The target is a DUF1934 domain-containing protein from Streptococcus.

Target sequence: MKIKLENTITIDNQIDVITEEYEAEWVKKGDIHYFSYSNNEKEKVVIKYKENELVMSRFSSPTSVMRFRLKNYDNAKIATPMGLQNLVTKTNHLEMDVQHKKIFLHYDLLIEPETDNILASYQLLLNWFD

Starting nanobody, numbered sequentially along the chain: QVQLQESGGGLVQAGGSLRLSCTYSGQTSNIYALGWFRQAPGKERETVATIYTIGGRTQYADAVKGRFTISRDNAKDTVYLEMNSLKPEDTAVYYCASLSLRRSGRFTANWGQGTQVTVSS

Structure prediction before any mutation:
Amino acid sequence: MKIKLENTITIDNQIDVITEEYEAEWVKKGDIHYFSYSNNEKEKVVIKYKENELVMSRFSSPTSVMRFRLKNYDNAKIATPMGLQNLVTKTNHLEMDVQHKKIFLHYDLLIEPETDNILASYQLLLNWFD
Amino acid sequence: QVQLQESGGGLVQAGGSLRLSCTYSGQTSNIYALGWFRQAPGKERETVATIYTIGGRTQYADAVKGRFTISRDNAKDTVYLEMNSLKPEDTAVYYCASLSLRRSGRFTANWGQGTQVTVSS
Repeated sequence: MKIKLENTITIDNQIDVITEEYEAEWVKKGDIHYFSYSNNEKEKVVIKYKENELVMSRFSSPTSVMRFRLKNYDNAKIATPMGLQNLVTKTNHLEMDVQHKKIFLHYDLLIEPETDNILASYQLLLNWFD
Repeated sequence: QVQLQESGGGLVQAGGSLRLSCTYSGQTSNIYALGWFRQAPGKERETVATIYTIGGRTQYADAVKGRFTISRDNAKDTVYLEMNSLKPEDTAVYYCASLSLRRSGRFTANWGQGTQVTVSS
């Protein structure tokens, strides 16, 4: 099956839309949804969705992990060429529509929680299909 | 693209002090972090200190906490590493680096060429 990711990225009032499509697997275990694919850098990406929480793991060296809980600040450990960076997500919208096979995730990336110092804002639409 | 140039390295006695400078130029408006790194002979490059351009938060490796200070002068596009109470184990090539967030959502880094710091007993 396939996964399409449409990511609208706002940095310093500039908006870019990045669209990616991958061969992917979807597994449902109880109320937990798992999506997995290999990105363009040949890194495995696993998206775990449970209730009002999404966790995205990118198996780089070291592994990157971003956590998103609706209306919360969460940890983001992001592998970069300068090493692992400890950042923060602020999740403004998170919704799964299983009937239409979509996940909506809107979040801000921050250096510190509970500040207005936003590095970037993201509107991610994830759509899976055969 | 960001260009970085380190200066201020040299030979210093144990217990001494040294200040490193790094000037940065080019596409500097999208820099989110600046950092100092070091690589000793036979070892992997390691993080020493990081400063974020938004809010000015700093982070330090455990081995240098309380001895080293990272700071930034925005008017001069310069980041500093003030090194005090130097030890022989601080001997390394010190690198300045910048971290930029690309429009793809990925981080990219630019590296300086490095400056040697040698701490003698």

All structures and binding effects described here come from computation rather than measurement.

## Round 1: R57L

What R57L produces is weaker predicted binding. The binder's Arg57, in CDR2, only grazes the target's Asn86, Ile111 and Glu112, and leucine grazes just the last two. Such faint contacts explain little, though a positive charge near Glu112 may be useful.

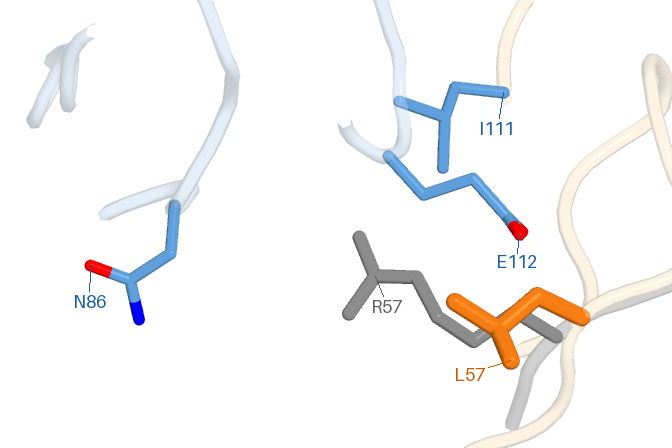
R57L beside the target's Asn86, Ile111 and Glu112, with the old side chain gray, the new one orange and target residues blue. Only one of the repeated predictions is pictured each time, with dashes for its possible hydrogen bonds; the text goes by what most predictions agree on, which may be fewer bonds.

## Round 2: R106G

R106G yields a looser binder in the model. Arg106, in CDR3, forms salt bridges with the target's Glu41 and Glu43, despite the like charge of its Arg58 nearby. Glycine makes no lasting contact and may also loosen the loop. Elsewhere, the binder's Tyr52 loses its hydrogen bond to target Gln85, while its Ala109 gains contact with target Met82.

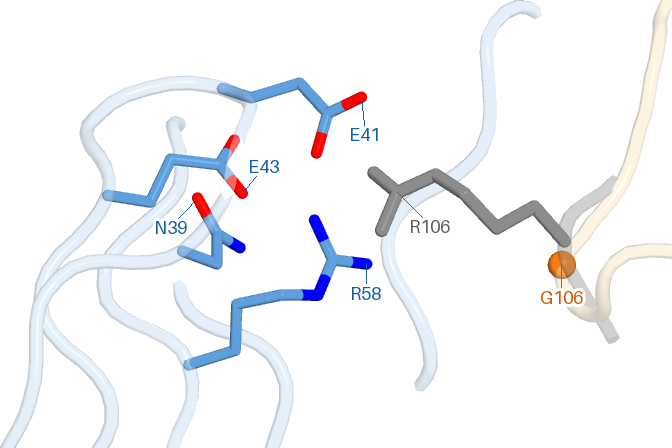
R106G with the target's Glu41, Glu43 and Arg58.

## Round 3: G35M

The G35M variant is predicted to bind about as well as the parent sequence. In CDR1, methionine rests against the target's Met82, which glycine hardly reaches. The binder's Ala109 also meets Met82, but its Tyr52 loses the bond to Gln85. Gains and loss may cancel, and the edit is not kept.

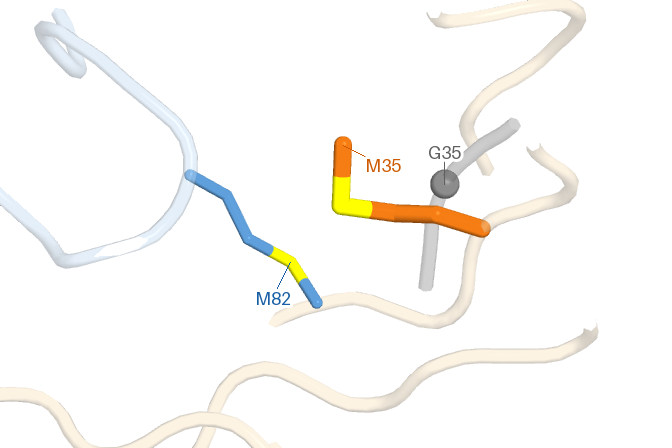
G35M with the target's Met82.

## Round 4: G105S

G105S probably leaves the binder holding the target less tightly. Gly105, in CDR3, lies near the target's Ile9 and Tyr122, and serine makes only glancing contacts. The binder's Arg103 gains contact with target Ile18 but loses its hydrogen bond to Gln14. The loop may need glycine's small size or backbone freedom here.

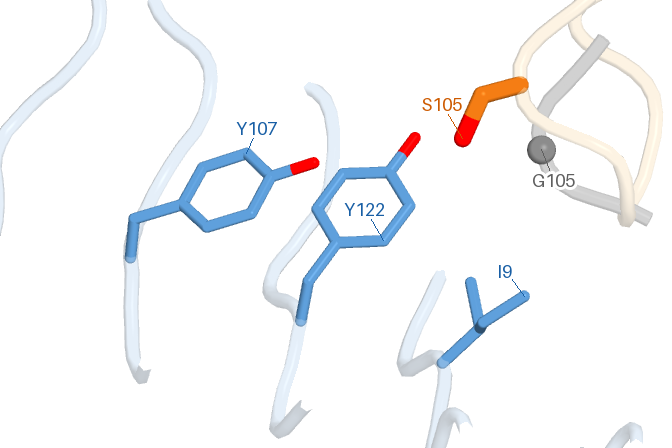
G105S with the target's Ile9, Tyr107 and Tyr122.

## Round 5: S104R

For the S104R variant, we'd expect stronger binding than the parent sequence's. Ser104, in CDR3, merely brushes the target's Ile9 and Ile18. Arginine lies against Asp16 and Ile18 and adds a backbone hydrogen bond to Asp16, although the binder's Arg103 gives up its packing there. A long side chain with a positive tip plausibly suits this partly greasy, partly acidic strand. S104R enters the parent sequence.

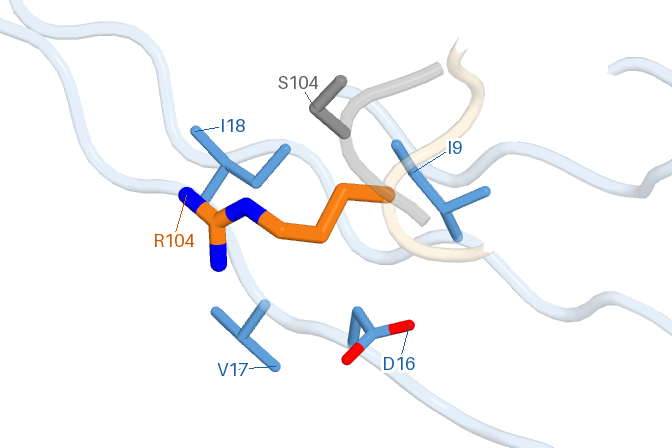
S104R with the target's Ile9, Asp16, Val17 and Ile18.

## Round 6: R57Q

What R57Q produces in the model is weaker binding. In the current parent sequence, Arg57 hydrogen-bonds to the backbone of the target's Asn86. Glutamine trades this for packing against Glu112, and the binder's Trp111 picks up contact with target Met82. Both uncharged replacements have now cost something, suggesting that arginine's reach or charge matters.

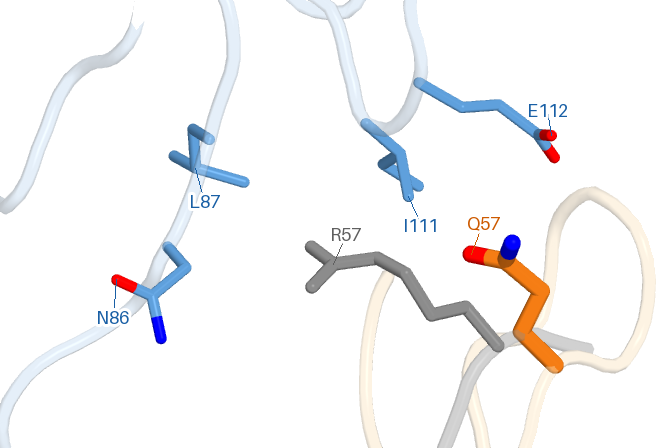
R57Q with the target's Asn86, Leu87, Ile111 and Glu112.

## Round 7: A33E, Y52R and R104N

Together, A33E, Y52R and R104N yield a looser predicted binder. Glu33, in CDR1, adds a hydrogen bond to the target's Gln85. Arg52, in CDR2, keeps tyrosine's contacts with Gln85 and Ile111. Asn104, however, loses arginine's hold on target Asp16 and Ile18, and the binder's Arg57 lets go of Asn86. Position 104 is the natural suspect, but this round cannot separate the edits.

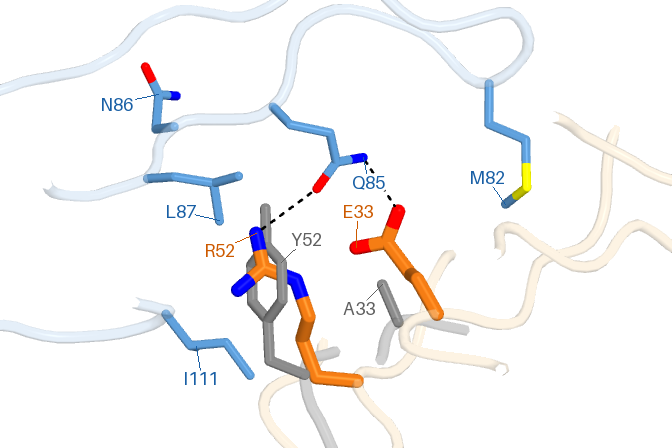
Y52R and A33E with the target's Met82, Gln85 and Ile111.

## Round 8: T108Y

The T108Y variant is computed to be much like the parent sequence in binding. Thr108, in CDR3, scarcely reaches the target's Pro81, and tyrosine finds no steady partner. The binder's Arg103 regains packing against Asp16 without evident benefit, and the edit is dropped.

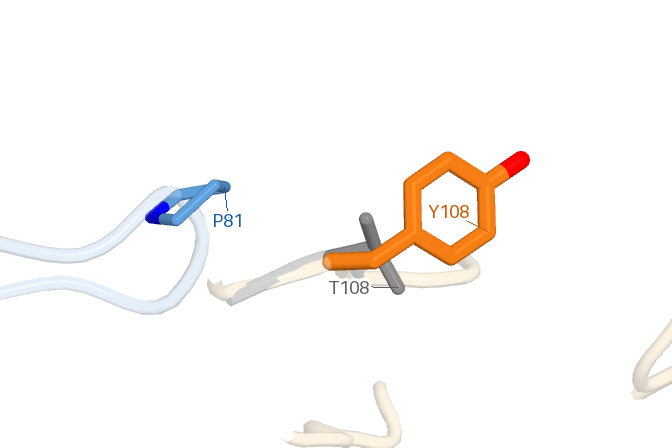
T108Y with the target's Pro81.

## Round 9: A33E

On its own, A33E is predicted to leave the binder gripping more tightly. Alanine only skims the target's Met82, whereas glutamate packs against it and hydrogen-bonds to Gln85, whose amide can donate to a carboxylate. The binder's Tyr52 loses its own bond to Gln85, its Arg57 swaps Asn86 for a salt bridge with Glu112, and its Trp111 meets Met82. A33E is carried forward, and seems an unlikely cause of the loss in round 7.

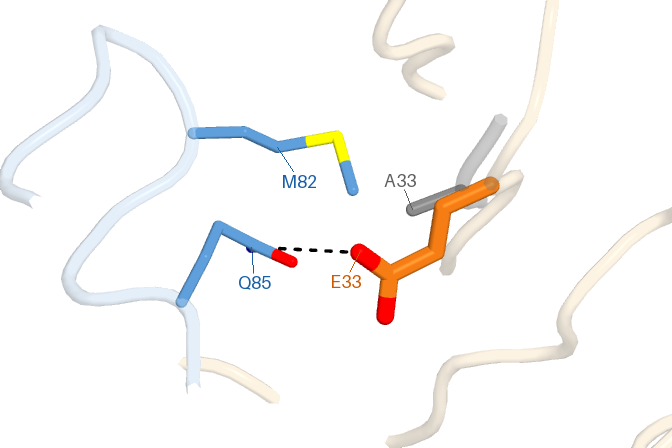
A33E with the target's Met82 and Gln85.

## Round 10: F107V

For the F107V variant, we'd expect much weaker binding than the parent sequence's. Phe107, in CDR3, covers the target's Ile78, Thr80 and Leu87. Valine reaches only Thr80, and the binder's Trp111 loses Met82. Valine is hydrophobic too, so this patch appears to need a large side chain as well as a greasy one.

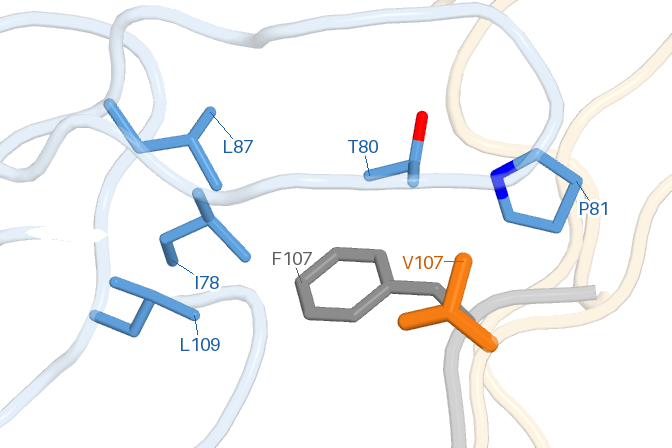
F107V with the target's Ile78, Thr80 and Leu87.

## Round 11: Y32F, Y52R and F107W

What Y32F, Y52R and F107W produce together is tighter predicted binding. Phe32, in CDR1, keeps tyrosine's contacts with the target's Ile111 and Leu119 and adds Gln85. Arg52 exchanges packing on Ile111 for a hydrogen bond to Gln85. Trp107 covers Thr80 and Leu87, though not Ile78. The binder's Glu33 loses contact with Met82, and its Arg57 loses the salt bridge. Fuller engagement of Gln85 may explain the gain, but no single edit can take the credit. All three join the parent sequence.

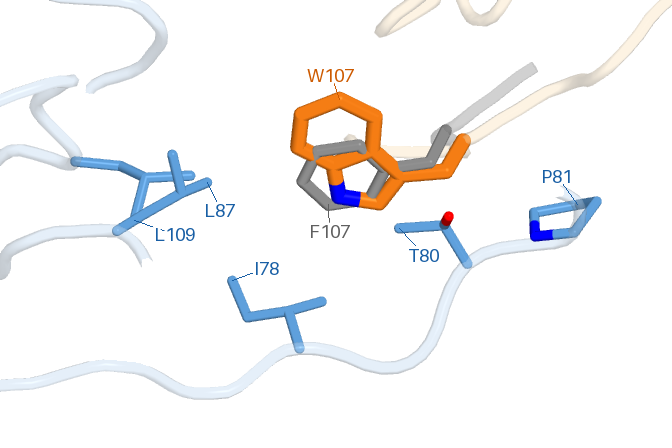
F107W with the target's Ile78, Thr80 and Leu87.

## Round 12: A109W

A109W yields a far looser binder in the model. At this CDR3 position, alanine and tryptophan both sit against the target's Pro81, so the contacts do not explain the drop. Possibly the big indole ring strains a fit that suits a methyl group.

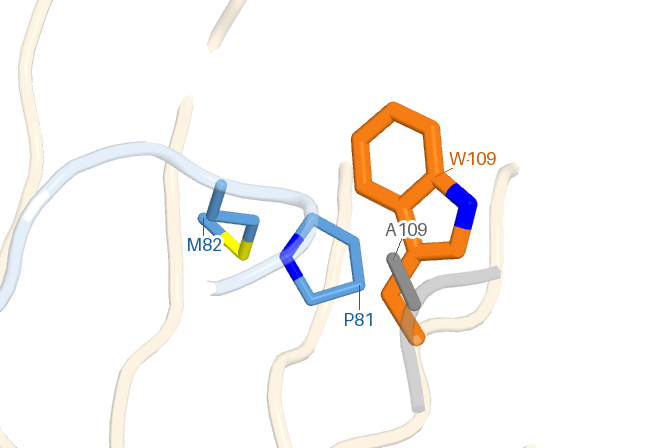
A109W with the target's Pro81 and Met82.

## Round 13: R103W

The R103W variant is a weaker predicted binder than the parent sequence. Arg103, in CDR3, lies along the target's Gln14 and Asp16, hydrogen-bonding to the first and forming a salt bridge with the second. Tryptophan retains only packing against Gln14, which apparently cannot replace those polar pairings.

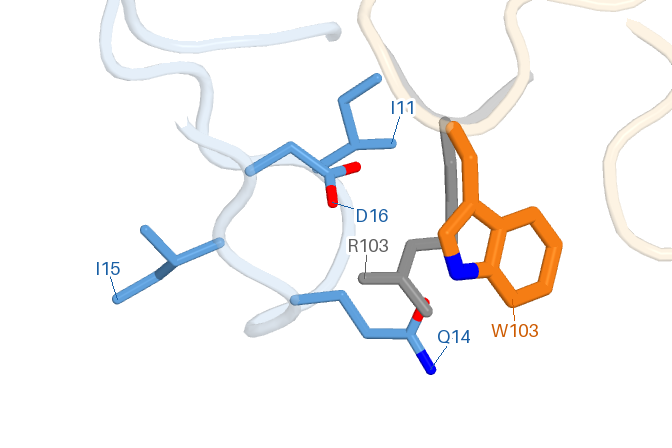
R103W with the target's Gln14 and Asp16.

## Round 14: L34Q, A97V and G105V

L34Q, A97V and G105V are expected to leave the binder holding on much less tightly. Position 34 in CDR1 still only grazes the target's Met82, and position 97 in CDR3 still rests on it. Val105 gains contact with target Tyr122, but the binder's Arg103 loses Gln14 and its Arg104 loses the backbone bond to Asp16. This echoes G105S, although glutamine at the normally buried position 34 could also disturb the nanobody's fold.

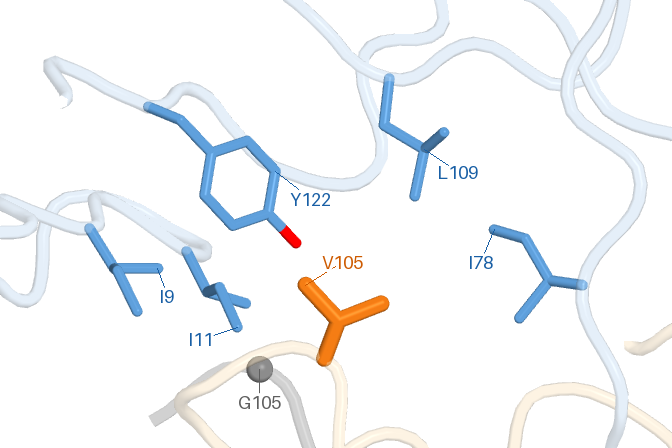
G105V with the target's Ile9, Ile11 and Tyr122.

## Round 15: R52H, R103M and G105L

With R52H, R103M and G105L, we'd expect far weaker binding than the parent sequence's. His52 touches the target's Ile111 but drops the bond to Gln85. Met103 spreads over Ile11, Gln14, Ile15 and Asp16 without arginine's hydrogen bond or salt bridge. Leu105 meets Ile9 and Tyr122, while the binder's Leu101 loses Leu119 and its Arg104 loses the bond to Asp16. The blame cannot be divided, but added packing seems a poor trade for these polar links.

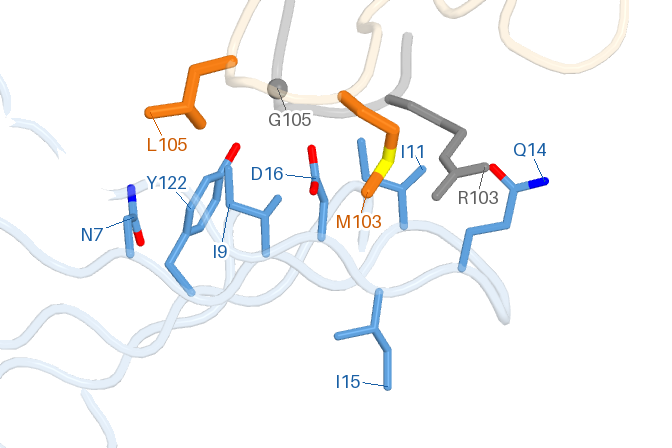
R103M and G105L with the target's Ile9, Gln14, Asp16 and Tyr122.

## Round 16: L99Y

What L99Y produces is much weaker predicted binding. Leu99, in CDR3, nestles among the target's Thr80, Met82 and Gln85, while tyrosine keeps only Met82. The binder's Ala109 loses Pro81 and its Arg103 stops packing on Asp16, despite gains at binder positions 52, 57 and 107. The ring probably fits poorly and shifts its neighbors.

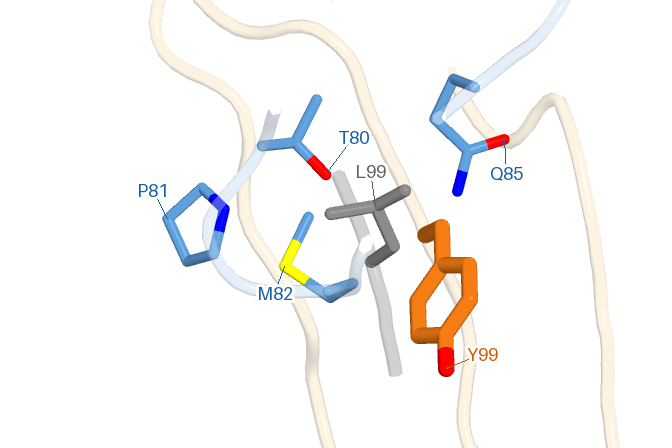
L99Y with the target's Thr80, Met82 and Gln85.

## Round 17: L99N

L99N yields a looser predicted binder, though the loss is smaller than with tyrosine. Asparagine keeps the target's Met82 and hydrogen-bonds to Thr80, but gives up leucine's packing on Thr80 and Gln85. The binder's Glu33 regains Met82. Both replacements suggest that this site prefers leucine's shape and nonpolar surface.

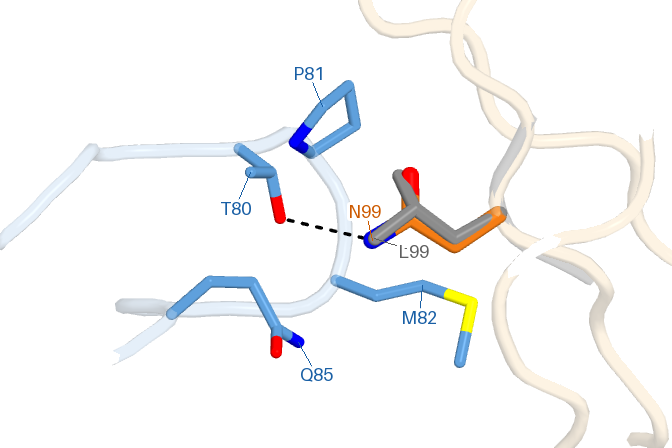
L99N with the target's Thr80, Met82 and Gln85.

## What the target wants

The best design is the one from round 11, carrying Y32F, A33E, Y52R, S104R and F107W. It is predicted to bind far better than the starting nanobody, with a confidently modelled interface.

Final sequence: QVQLQESGGGLVQAGGSLRLSCTYSGQTSNIFELGWFRQAPGKERETVATIRTIGGRTQYADAVKGRFTISRDNAKDTVYLEMNSLKPEDTAVYYCASLSLRRRGRWTANWGQGTQVTVSS

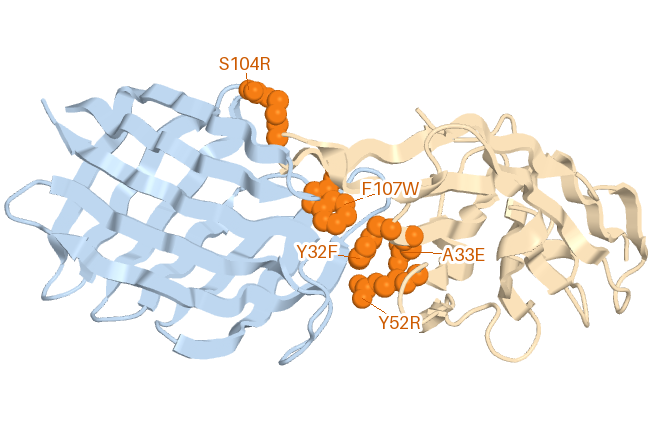
The final complex, with the target pale blue, the binder pale orange and side chains that differ from the start as orange spheres.

The predictions favor hydrophobic cover over the target's Thr80, Pro81, Met82 and Leu87: leucine at binder position 99, a large aromatic at 107 and a small residue at 109, supported by Phe37 and Ala97. The binder's Phe32, Ile54 and Leu101 extend that cover across the target's Ile11, Ile111 and Leu119.

They also favor specific polar partners. The binder's Glu33 and Arg52 hydrogen-bond to target Gln85, while its Arg103 and Arg104 hold the strand bearing Gln14, Asp16 and Ile18. Arginines at 57 and 106 look worth keeping, although neither is among the final model's steady contacts.

The changes to avoid, by these predictions, are shrinking position 107, enlarging 109, replacing Leu99 with a ring or an amide, and removing the charge at 103. Position 105 seems best left as glycine, since every variant with a side chain there disrupts a neighboring hydrogen bond to the target and is predicted to bind less well. Extra bulk at 35 or 108 brings no computed benefit.